Q: What are we starting from, and how does it sit? The target is an HTH LysR-type domain-containing protein from the Citrobacter freundii complex, and the binder is an antibody Fv.

Target: MKDINFDFKQLQAFLAVIDTGSFTAAARKLNVTQSSISQQVANLEVGLNTALVNRSQRPIQMTIAGQALYPLGKKLLITVFTCKNISMQ

Starting design: VH: EVQLQQSGAELARPGASVKLSCKASGYTFTKHFMQWVKQRPGQGLEWIGAIILVFNFTRYIQNFKGKATLTADKSSSTAYMQLSSLASEDSAVYYCARLFQSLKGSIMDYWGQGTSVTVSS VL: DIVMTQSPASLSMAIGEKVTIRCITSTDVGTYLNWYQQKPGEPPKLLISEAKKLQPGVPSRFSSSGYGTDFVFTIENMLSEDVADYYCLQLLVLPATFGGGTKLEIK

This is the structural model for those sequences.
């Protein structure tokens, strides 16, 4: 298995952009700057070596790879929080 | 040059399973996606599903959920499709095709030669 | 899933005539619509991508236009070598979906 070359903040940024439909709204939701959200998504795309978001579209459109990642990312975040809750008990 | 070489014709009985292969060469297998398409004699093209190799993620059109299973072996650059519970309506030519993702539009740019599956009672 | 309605299902045309094939999508696909040609015994061949972009080596008598949900494919001055089945395909979202196809024949 190759090393994972992205982190959960990057994944959260991507999911927020898709959920809200814009980088600006995602930034507000996550209480960070728009430039930070944009950089986090770009870094995720570099780490996965594939484009996830078509930035020229309004509203923001996912690429085919983005459409694959979105449900996986949602499940992954839920699983991580579930594991944290179990270990804290 | 990009090539998709599909496995040979299959003759099967109703209720059996077959596993079709599609060996890719001429490109980095894991950087692209693989799709499968069905065509019955004299009929149109039906999209079956795709495997997104970077995530090992599969997506199927509703009619093929439970019928088709897509897998891949990254070390041999080979994609597979297993068809289960074969019936006469599964008799068709099956194509693999590479999906090239682009921000301007995604395409099926390279196709295998097709594999004929015949289900005889 | 996006439903693709392609018409007509078959078309007989004389050499030199204009061929028109339509593809209507149930949902806005922007420019993510492609056209394929398939001759007997062969896999499909991509002719047009991005709703209007002619692929290398495809003759200029082929064209397509449209955006969103309504797309038109045209062959100006039909030749005998254009006898084939033609398909539209949306590849904006998975599952990808093909139109029902158009069988083009010489009158």
């Amino acid at each position: 298995m190759k090393d994972i070359n992205f982190d959960f903040k990057q994944l959260q940024a991507f999911l927020a952009v898709i959920d809200t439909g814009s980088f600006t709204a995602a930034a507000r939701k996550l209480n960070v700057t728009q430039s930070s959200i944009s950089q986090q998504v770009a870094n995720l795309e570099v780490g996965l070596n594939t484009a996830l978001v078509n930035r020229s579209q309004r509203p923001i459109q996912m690429t085919i790879a983005g459409q694959a990642l979105y449900p996986l990312g949602k499940k992954l975040l839920i699983t991580v929080f579930t594991c944290k809750n179990i270990s804290m008990q | 040059e990009v090539q998709l070489q599909q496995s040979g014709a299959e003759l099967a009985r109703p209720g059996a399973s077959v596993k079709l292969s599609c060996k890719a060469s001429g490109y980095t297998f894991t950087k692209h996606f693989m799709q499968w398409v069905k065509q019955r004699p004299g009929q149109g093209l039906e999209w079956i599903g795709a495997i997104i190799l970077v995530f090992n993620f599969t997506r199927y059109i509703q009619n093929f959920k439970g019928k088709a299973t897509l897998t891949a072996d990254k070390s041999s650059s080979t994609a597979y499709m297993q068809l289960s519970s074969l019936a006469s309506e599964d008799s068709a030519v099956y194509y693999c095709a590479r999906l090239f993702q682009s921000l301007k539009g995604s395409i099926m740019d390279y196709w295998g030669q097709g594999t004929s599956v015949t289900v005889s009672s | 899933d996006i439903v693709m309605t392609q018409s007509p299902a078959s078309l007989s045309m004389a050499i030199g005539e204009k061929v028109t094939i339509r593809c209507i999508t149930s949902t806005d696909v922007g420019t993510y619509l492609n056209w394929y040609q398939q001759k007997p015994g062969e896999p499909p061949k991509l002719l047009i991508s991005e709703a209007k972009k002619l692929q290398p080596g495809v003759p200029s008598r082929f064209s397509s236009s449209g955006y969103g949900t309504d797309f038109v494919f045209t062959i100006e001055n039909m030749l005998s070598e254009d006898v084939a089945d033609y398909y539209c395909l949306q590849l904006l979202v998975l599952p990808a979906t093909f139109g029902g196809g158009t069988k083009l024949e010489i009158k």

A: Every structure and binding outcome here is computed, not measured. Numbering runs sequentially along each chain, and binder residues are marked heavy or light.

Heavy Phe33, Ile52, Phe55, Phe57 and Leu99, with light Leu94, cover a hydrophobic helical face that includes target Ile64, Ala65, Ala68 and Leu72. Heavy Gln101 hydrogen-bonds beside it, while the CDR-L3 backbone bonds to target Gln67.

Q: Is the heavy Gln101Lys mutant, in CDR-H3, predicted to bind less well than the starting design?

A: Yes, it is predicted to bind far less well. The glutamine hydrogen-bonds to target Thr50 and Thr63 and to the backbone of Ala51, Ile64 and Ala65. Lysine cannot both donate and accept as an amide does, which may be why the mutant has no reliable placement.

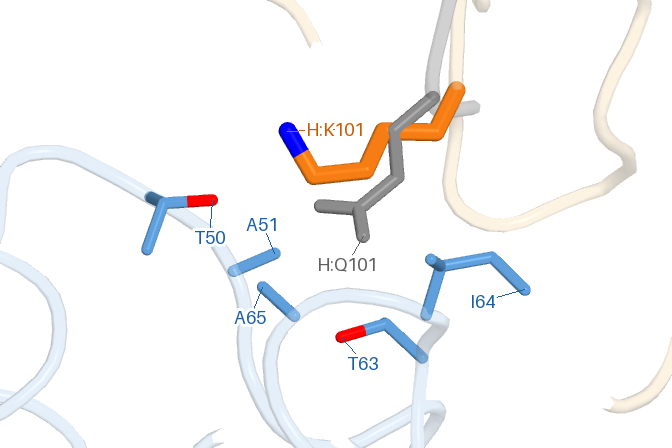
Heavy Gln101Lys is laid onto the earlier pose, with the old side chain gray, the new one orange, and target Thr50, Ala51, Thr63, Ile64 and Ala65 blue. In every panel, a dashed line is a polar contact in that particular model; the text counts only contacts that most of the models share.

Q: Do heavy Ile52Glu, heavy Phe57Met and light Leu92Ser leave affinity intact?

A: No, predicted affinity drops sharply. In the starting design, heavy Ile52 and Phe57 meet at target Ala68, and the light Leu92 backbone bonds to target Gln67. The mutant cannot be placed confidently. A charge against that hydrophobic face is plausibly costly, but no substitution is tested alone.

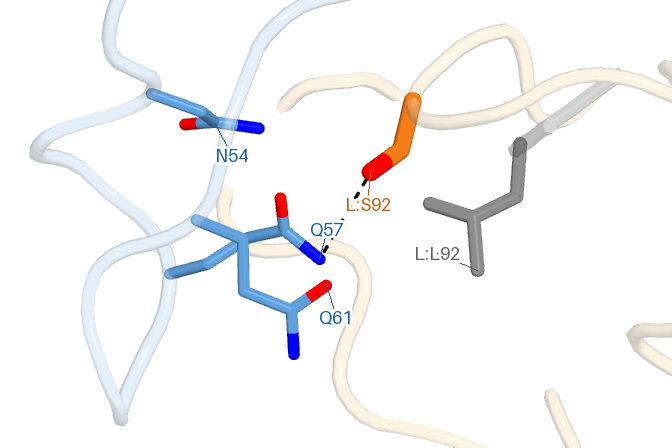
Light Leu92Ser is shown with target Asn54, Gln57 and Gln61.

Q: If light Asp28Lys were made, in CDR-L1, would binding suffer?

A: No, it is predicted to improve, and this mutant becomes the template, the design that further substitutions build on. Neither residue touches the target steadily, so contacts do not explain why reversing the charge helps.

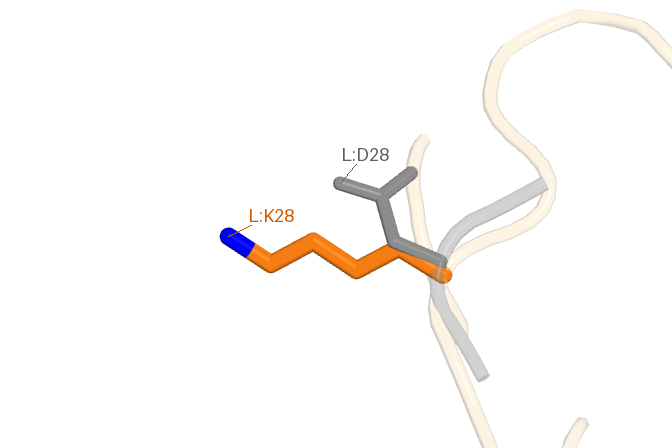
Light Asp28Lys is shown with no target residue near enough to draw.

Q: Does heavy Phe55Trp, in CDR-H2, compromise recognition?

A: Yes, modelled recognition is poorer, so the template stays. The phenylalanine nestles among target Leu48, Ala65, Ala68, Leu69 and Leu72. The larger indole may fit badly in this orientation, though the mutant gives no trustworthy pose to confirm that.

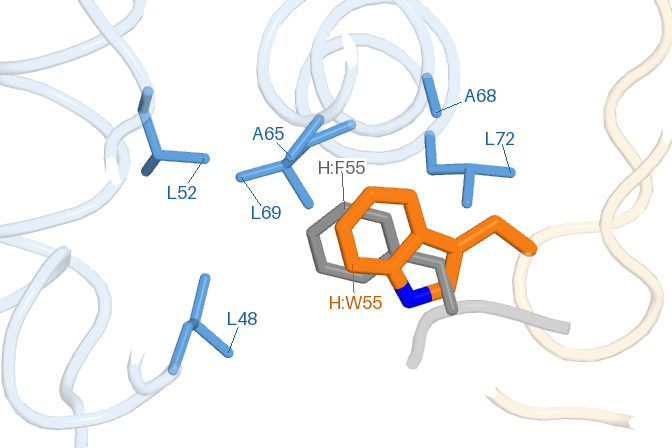
Heavy Phe55Trp is shown with target Leu48, Ala65, Ala68, Leu69 and Leu72.

Q: Are light Leu92Ile, Val93Ser and Leu94Tyr, in CDR-L3, expected to weaken binding?

A: No, binding is expected to improve, and all three enter the template. Light Ile92 trades a backbone bond to target Gln67 for one to the Ile64 backbone, and rests against Asn54. Light Ser93 only grazes the target where valine lay against Gln67. Light Tyr94 keeps leucine's contact with target Ile64 and its backbone bond to Gln67.

The pose also shifts. Heavy Phe33 moves from target Ala65 to Ala68, heavy Phe57 gains target Gln67, and heavy Leu103 gains target Glu45. Heavy Ile52 and Phe55 leave target Ala68 and Leu48, respectively. The benefit may come from this reseating as a whole.

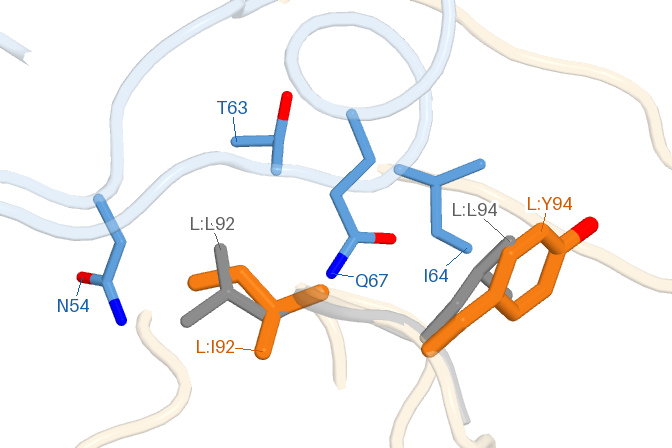
Light Leu92Ile and Leu94Tyr are shown with target Asn54, Thr63, Ile64 and Gln67, the old binder laid onto the new pose.

Q: On this template, does heavy Phe55Trp leave affinity intact?

A: Yes, predicted affinity is about the same, and the template is unchanged. Either ring lies against target Ala68 and Leu72. The shifted pose seems to make room for a side chain that the earlier one disfavors.

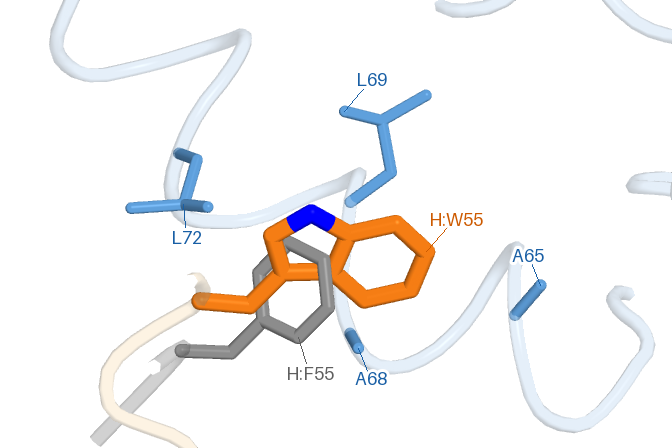
Heavy Phe55Trp is shown with target Ala65, Ala68, Leu69 and Leu72.

Q: If heavy Phe55Trp, Phe57Tyr and Phe100Tyr were combined, would binding suffer?

A: No, it is predicted to hold steady, and none is adopted. Heavy Trp55 adds target Ala65 and Leu69, heavy Tyr57 keeps target Gln67 and Ala68, and heavy position 100 has no lasting contact either way. Broader contact need not mean a better design.

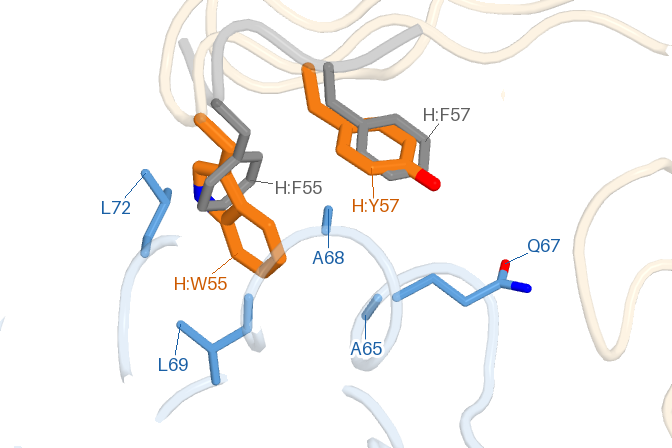
Heavy Phe55Trp and Phe57Tyr are shown with target Ala65, Gln67, Ala68, Leu69 and Leu72.

Q: Do heavy Phe55Trp, Phe57Tyr and Gly105Thr compromise recognition?

A: No, modelled recognition improves, making this the template. Heavy Trp55 covers target Ala65, Ala68 and Leu69 instead of Ala68 and Leu72, while heavy Tyr57 keeps target Gln67 and Ala68. Heavy position 105 has no stable contact before or after, but replacing a flexible glycine might steady CDR-H3.

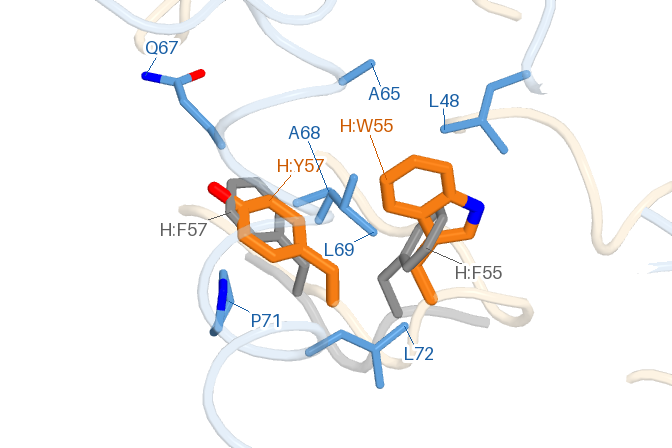
Heavy Phe55Trp and Phe57Tyr are shown with target Leu48, Ala65, Gln67, Ala68, Leu69, Pro71 and Leu72.

Q: Is a mutant with heavy Phe100Tyr alone expected to bind less well than the template?

A: No, it is expected to bind comparably, so phenylalanine stays. Neither ring engages the target steadily. This mutant differs from the earlier neutral triple only by heavy Thr105, which suggests that the threonine helps in this background.

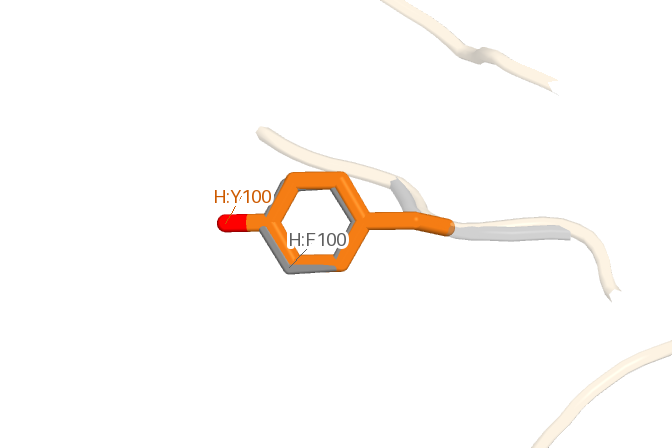
Heavy Phe100Tyr is shown with no target residue near enough to draw.

Q: Is affinity intact after heavy Trp55Met, Gln101Leu and Leu103Ser?

A: No, computed affinity falls steeply. Heavy Met55 reaches only target Leu72, and heavy Tyr57 loses target Gln67 and Ala68, although heavy Ile52 regains the latter. Heavy position 101 touches only lightly with either residue. Heavy Leu103 spans target Glu45, Asn49 and Thr50, whereas serine keeps just Asn49, adding a backbone hydrogen bond. Lost packing probably outweighs the gains, and the template stands.

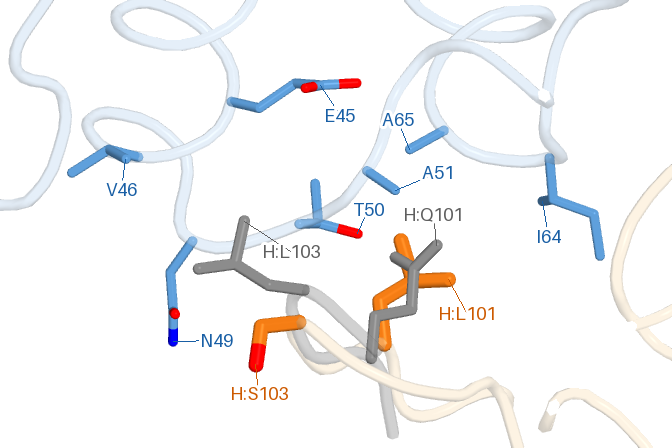
Heavy Leu103Ser and Gln101Leu are shown with target Glu45, Asn49, Thr50, Ile64 and Ala65.

Q: Would binding suffer with heavy Tyr57Phe, heavy Leu103Ile and light Tyr32His?

A: Yes, it is predicted to suffer greatly, so none is kept. Heavy Phe57 retains the tyrosine's contacts, heavy Ile103 swaps target Asn49 for Val46, and light His32 loses a faint touch on target Ala51. Heavy Arg59 even gains a hydrogen bond to target Gln67, and light Ser93 settles against target Thr63. These contacts do not explain so large a loss.

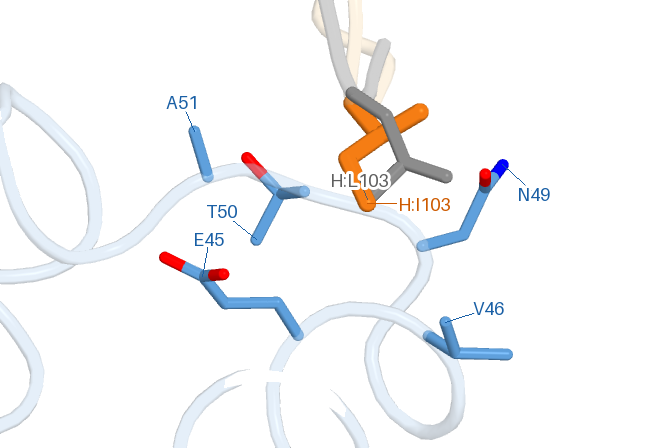
Heavy Leu103Ile is shown with target Glu45, Val46, Asn49, Thr50 and Ala51.

Q: Do heavy Val54Gln and Asn56Asp, in CDR-H2, compromise recognition?

A: No, predicted recognition improves, and both join the template. Neither old residue contacts the target steadily, nor does heavy Gln54, but heavy Asp56 brushes target Lys75. Charge attraction may contribute, although the contact is marginal and the two substitutions are not separated.

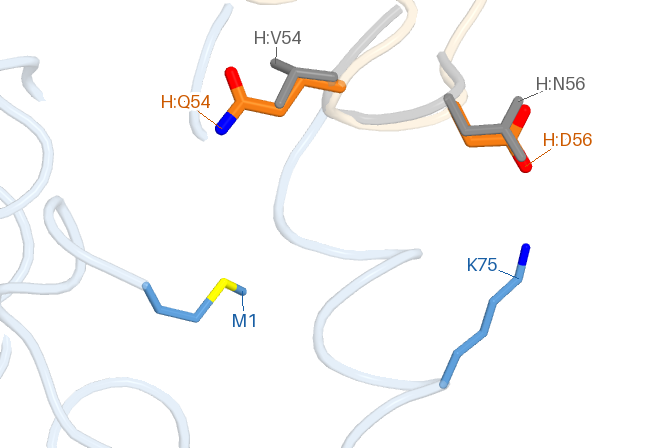
Heavy Val54Gln and Asn56Asp are shown with target Met1 and Lys75.

Q: Is the light Lys28Arg and Leu91Ile mutant expected to bind less well?

A: Yes, it is expected to bind far less well, and the template stays. Before and after, light position 28 rests on target Ser56 and light position 91 on target Ile64. The contacts leave the loss unexplained, and either substitution could be responsible.

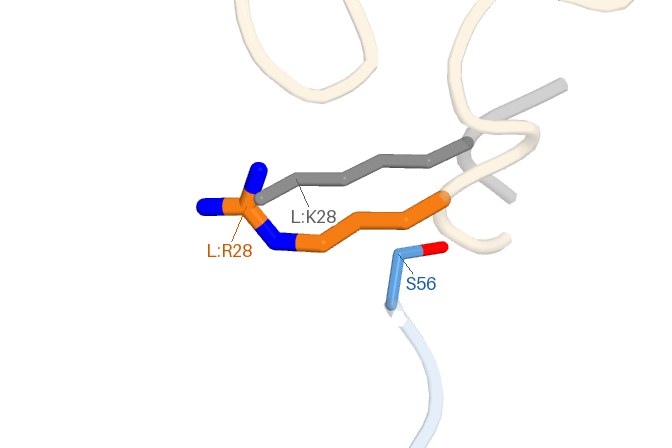
Light Lys28Arg is shown with target Ser56.

Q: Do heavy Ser102Thr and light Ile92Val leave affinity intact?

A: No, predicted affinity drops, so neither is retained. Heavy position 102 still skims target Asn49, Thr50 and Ala51, and light Val92 keeps both target Asn54 and the backbone bond to Ile64. With the partners unchanged, a subtle misfit in size is only a guess.

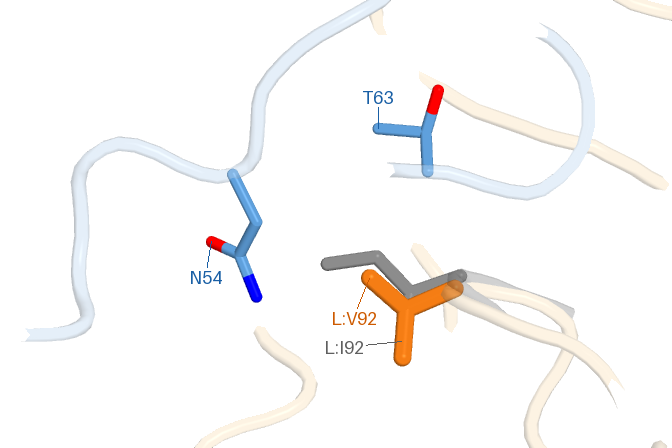
Light Ile92Val is shown with target Asn54 and Thr63.

Q: If light Leu91Asp and Ser93Pro were made, would binding suffer?

A: Yes, it is predicted to suffer severely, and the template stands. Light Leu91 lies against target Ile64 and light Ser93 grazes the surface nearby, but the mutant finds no dependable pose. Aspartate may put a charge against a hydrophobic side chain, and proline could distort a loop that bonds through its backbone.

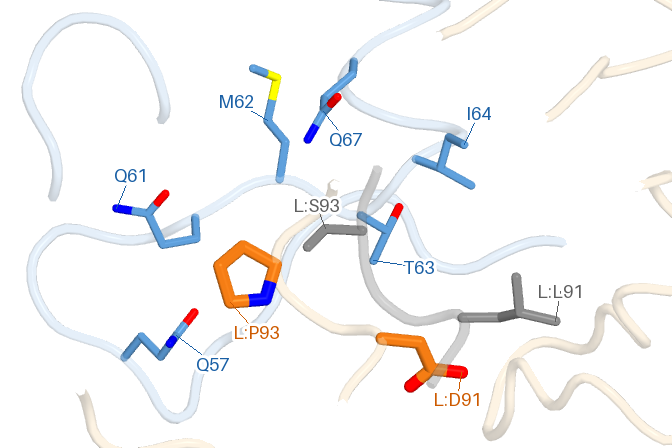
Light Leu91Asp and Ser93Pro are shown with target Gln57, Gln61, Met62, Thr63, Ile64 and Gln67.

Q: Do heavy Asp56Tyr, light Tyr32Ser and light Tyr94Ser compromise recognition?

A: Yes, modelled recognition is much poorer. Heavy position 56 and light position 32 lose their faint touches on target Lys75 and Ala51, while light Ser94 still meets target Ile64 and bonds to Gln67. Heavy Leu99 and light Leu91 leave target Ile64, and heavy Trp55 leaves target Leu48. New contacts from heavy Phe33, Trp47 and Tyr57 apparently cannot compensate.

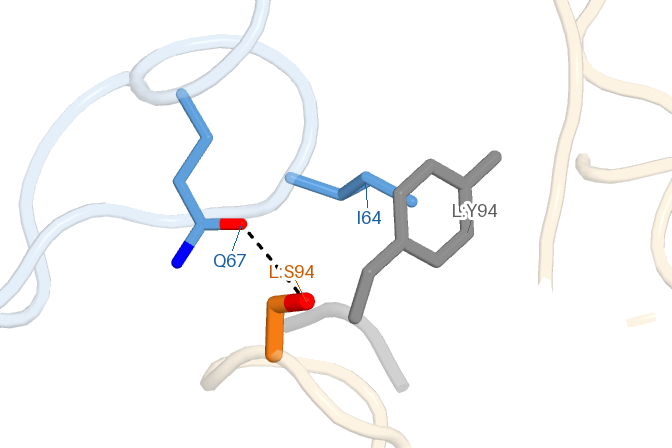
Light Tyr94Ser is shown with target Ile64 and Gln67.

Q: Which design comes out best overall?

A: It combines light Asp28Lys, Leu92Ile, Val93Ser and Leu94Tyr with heavy Val54Gln, Phe55Trp, Asn56Asp, Phe57Tyr and Gly105Thr. It is predicted to bind far better than the starting design, through a confidently modelled interface.

Final design: VH: EVQLQQSGAELARPGASVKLSCKASGYTFTKHFMQWVKQRPGQGLEWIGAIILQWDYTRYIQNFKGKATLTADKSSSTAYMQLSSLASEDSAVYYCARLFQSLKTSIMDYWGQGTSVTVSS VL: DIVMTQSPASLSMAIGEKVTIRCITSTKVGTYLNWYQQKPGEPPKLLISEAKKLQPGVPSRFSSSGYGTDFVFTIENMLSEDVADYYCLQLISYPATFGGGTKLEIK

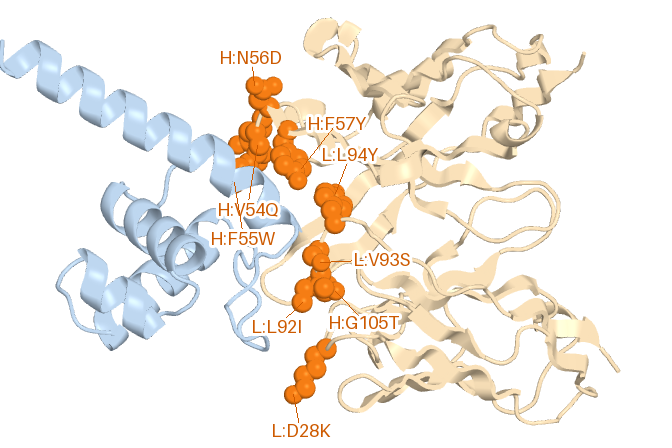
The whole final complex is shown with the target pale blue, the binder pale orange, and side chains that differ from the start as orange spheres.

Q: What does this target want from a binder?

A: The predictions favor hydrophobic side chains around target Ile64, supplied by heavy Phe33 and Leu99 and light Leu91 and Tyr94, with aromatics at heavy 55 and 57 over the helix around target Ala68. They favor a CDR-L3 whose backbone bonds to target Ile64 and Gln67, with light Ile92 against target Asn54, and a leucine at heavy 103 across target Glu45, Asn49 and Thr50. The rim is polar: heavy Lys31 forms a salt bridge with target Asp3, and light Thr27 and Lys28 meet target Gln57 and Ser56.

They disfavor lysine at heavy 101 in the starting pose, and combinations that put acids against the hydrophobic face or replace large interface residues with serine. Even conservative combinations can be costly, and a bulky residue such as heavy Trp55 has to be judged in the pose it will occupy.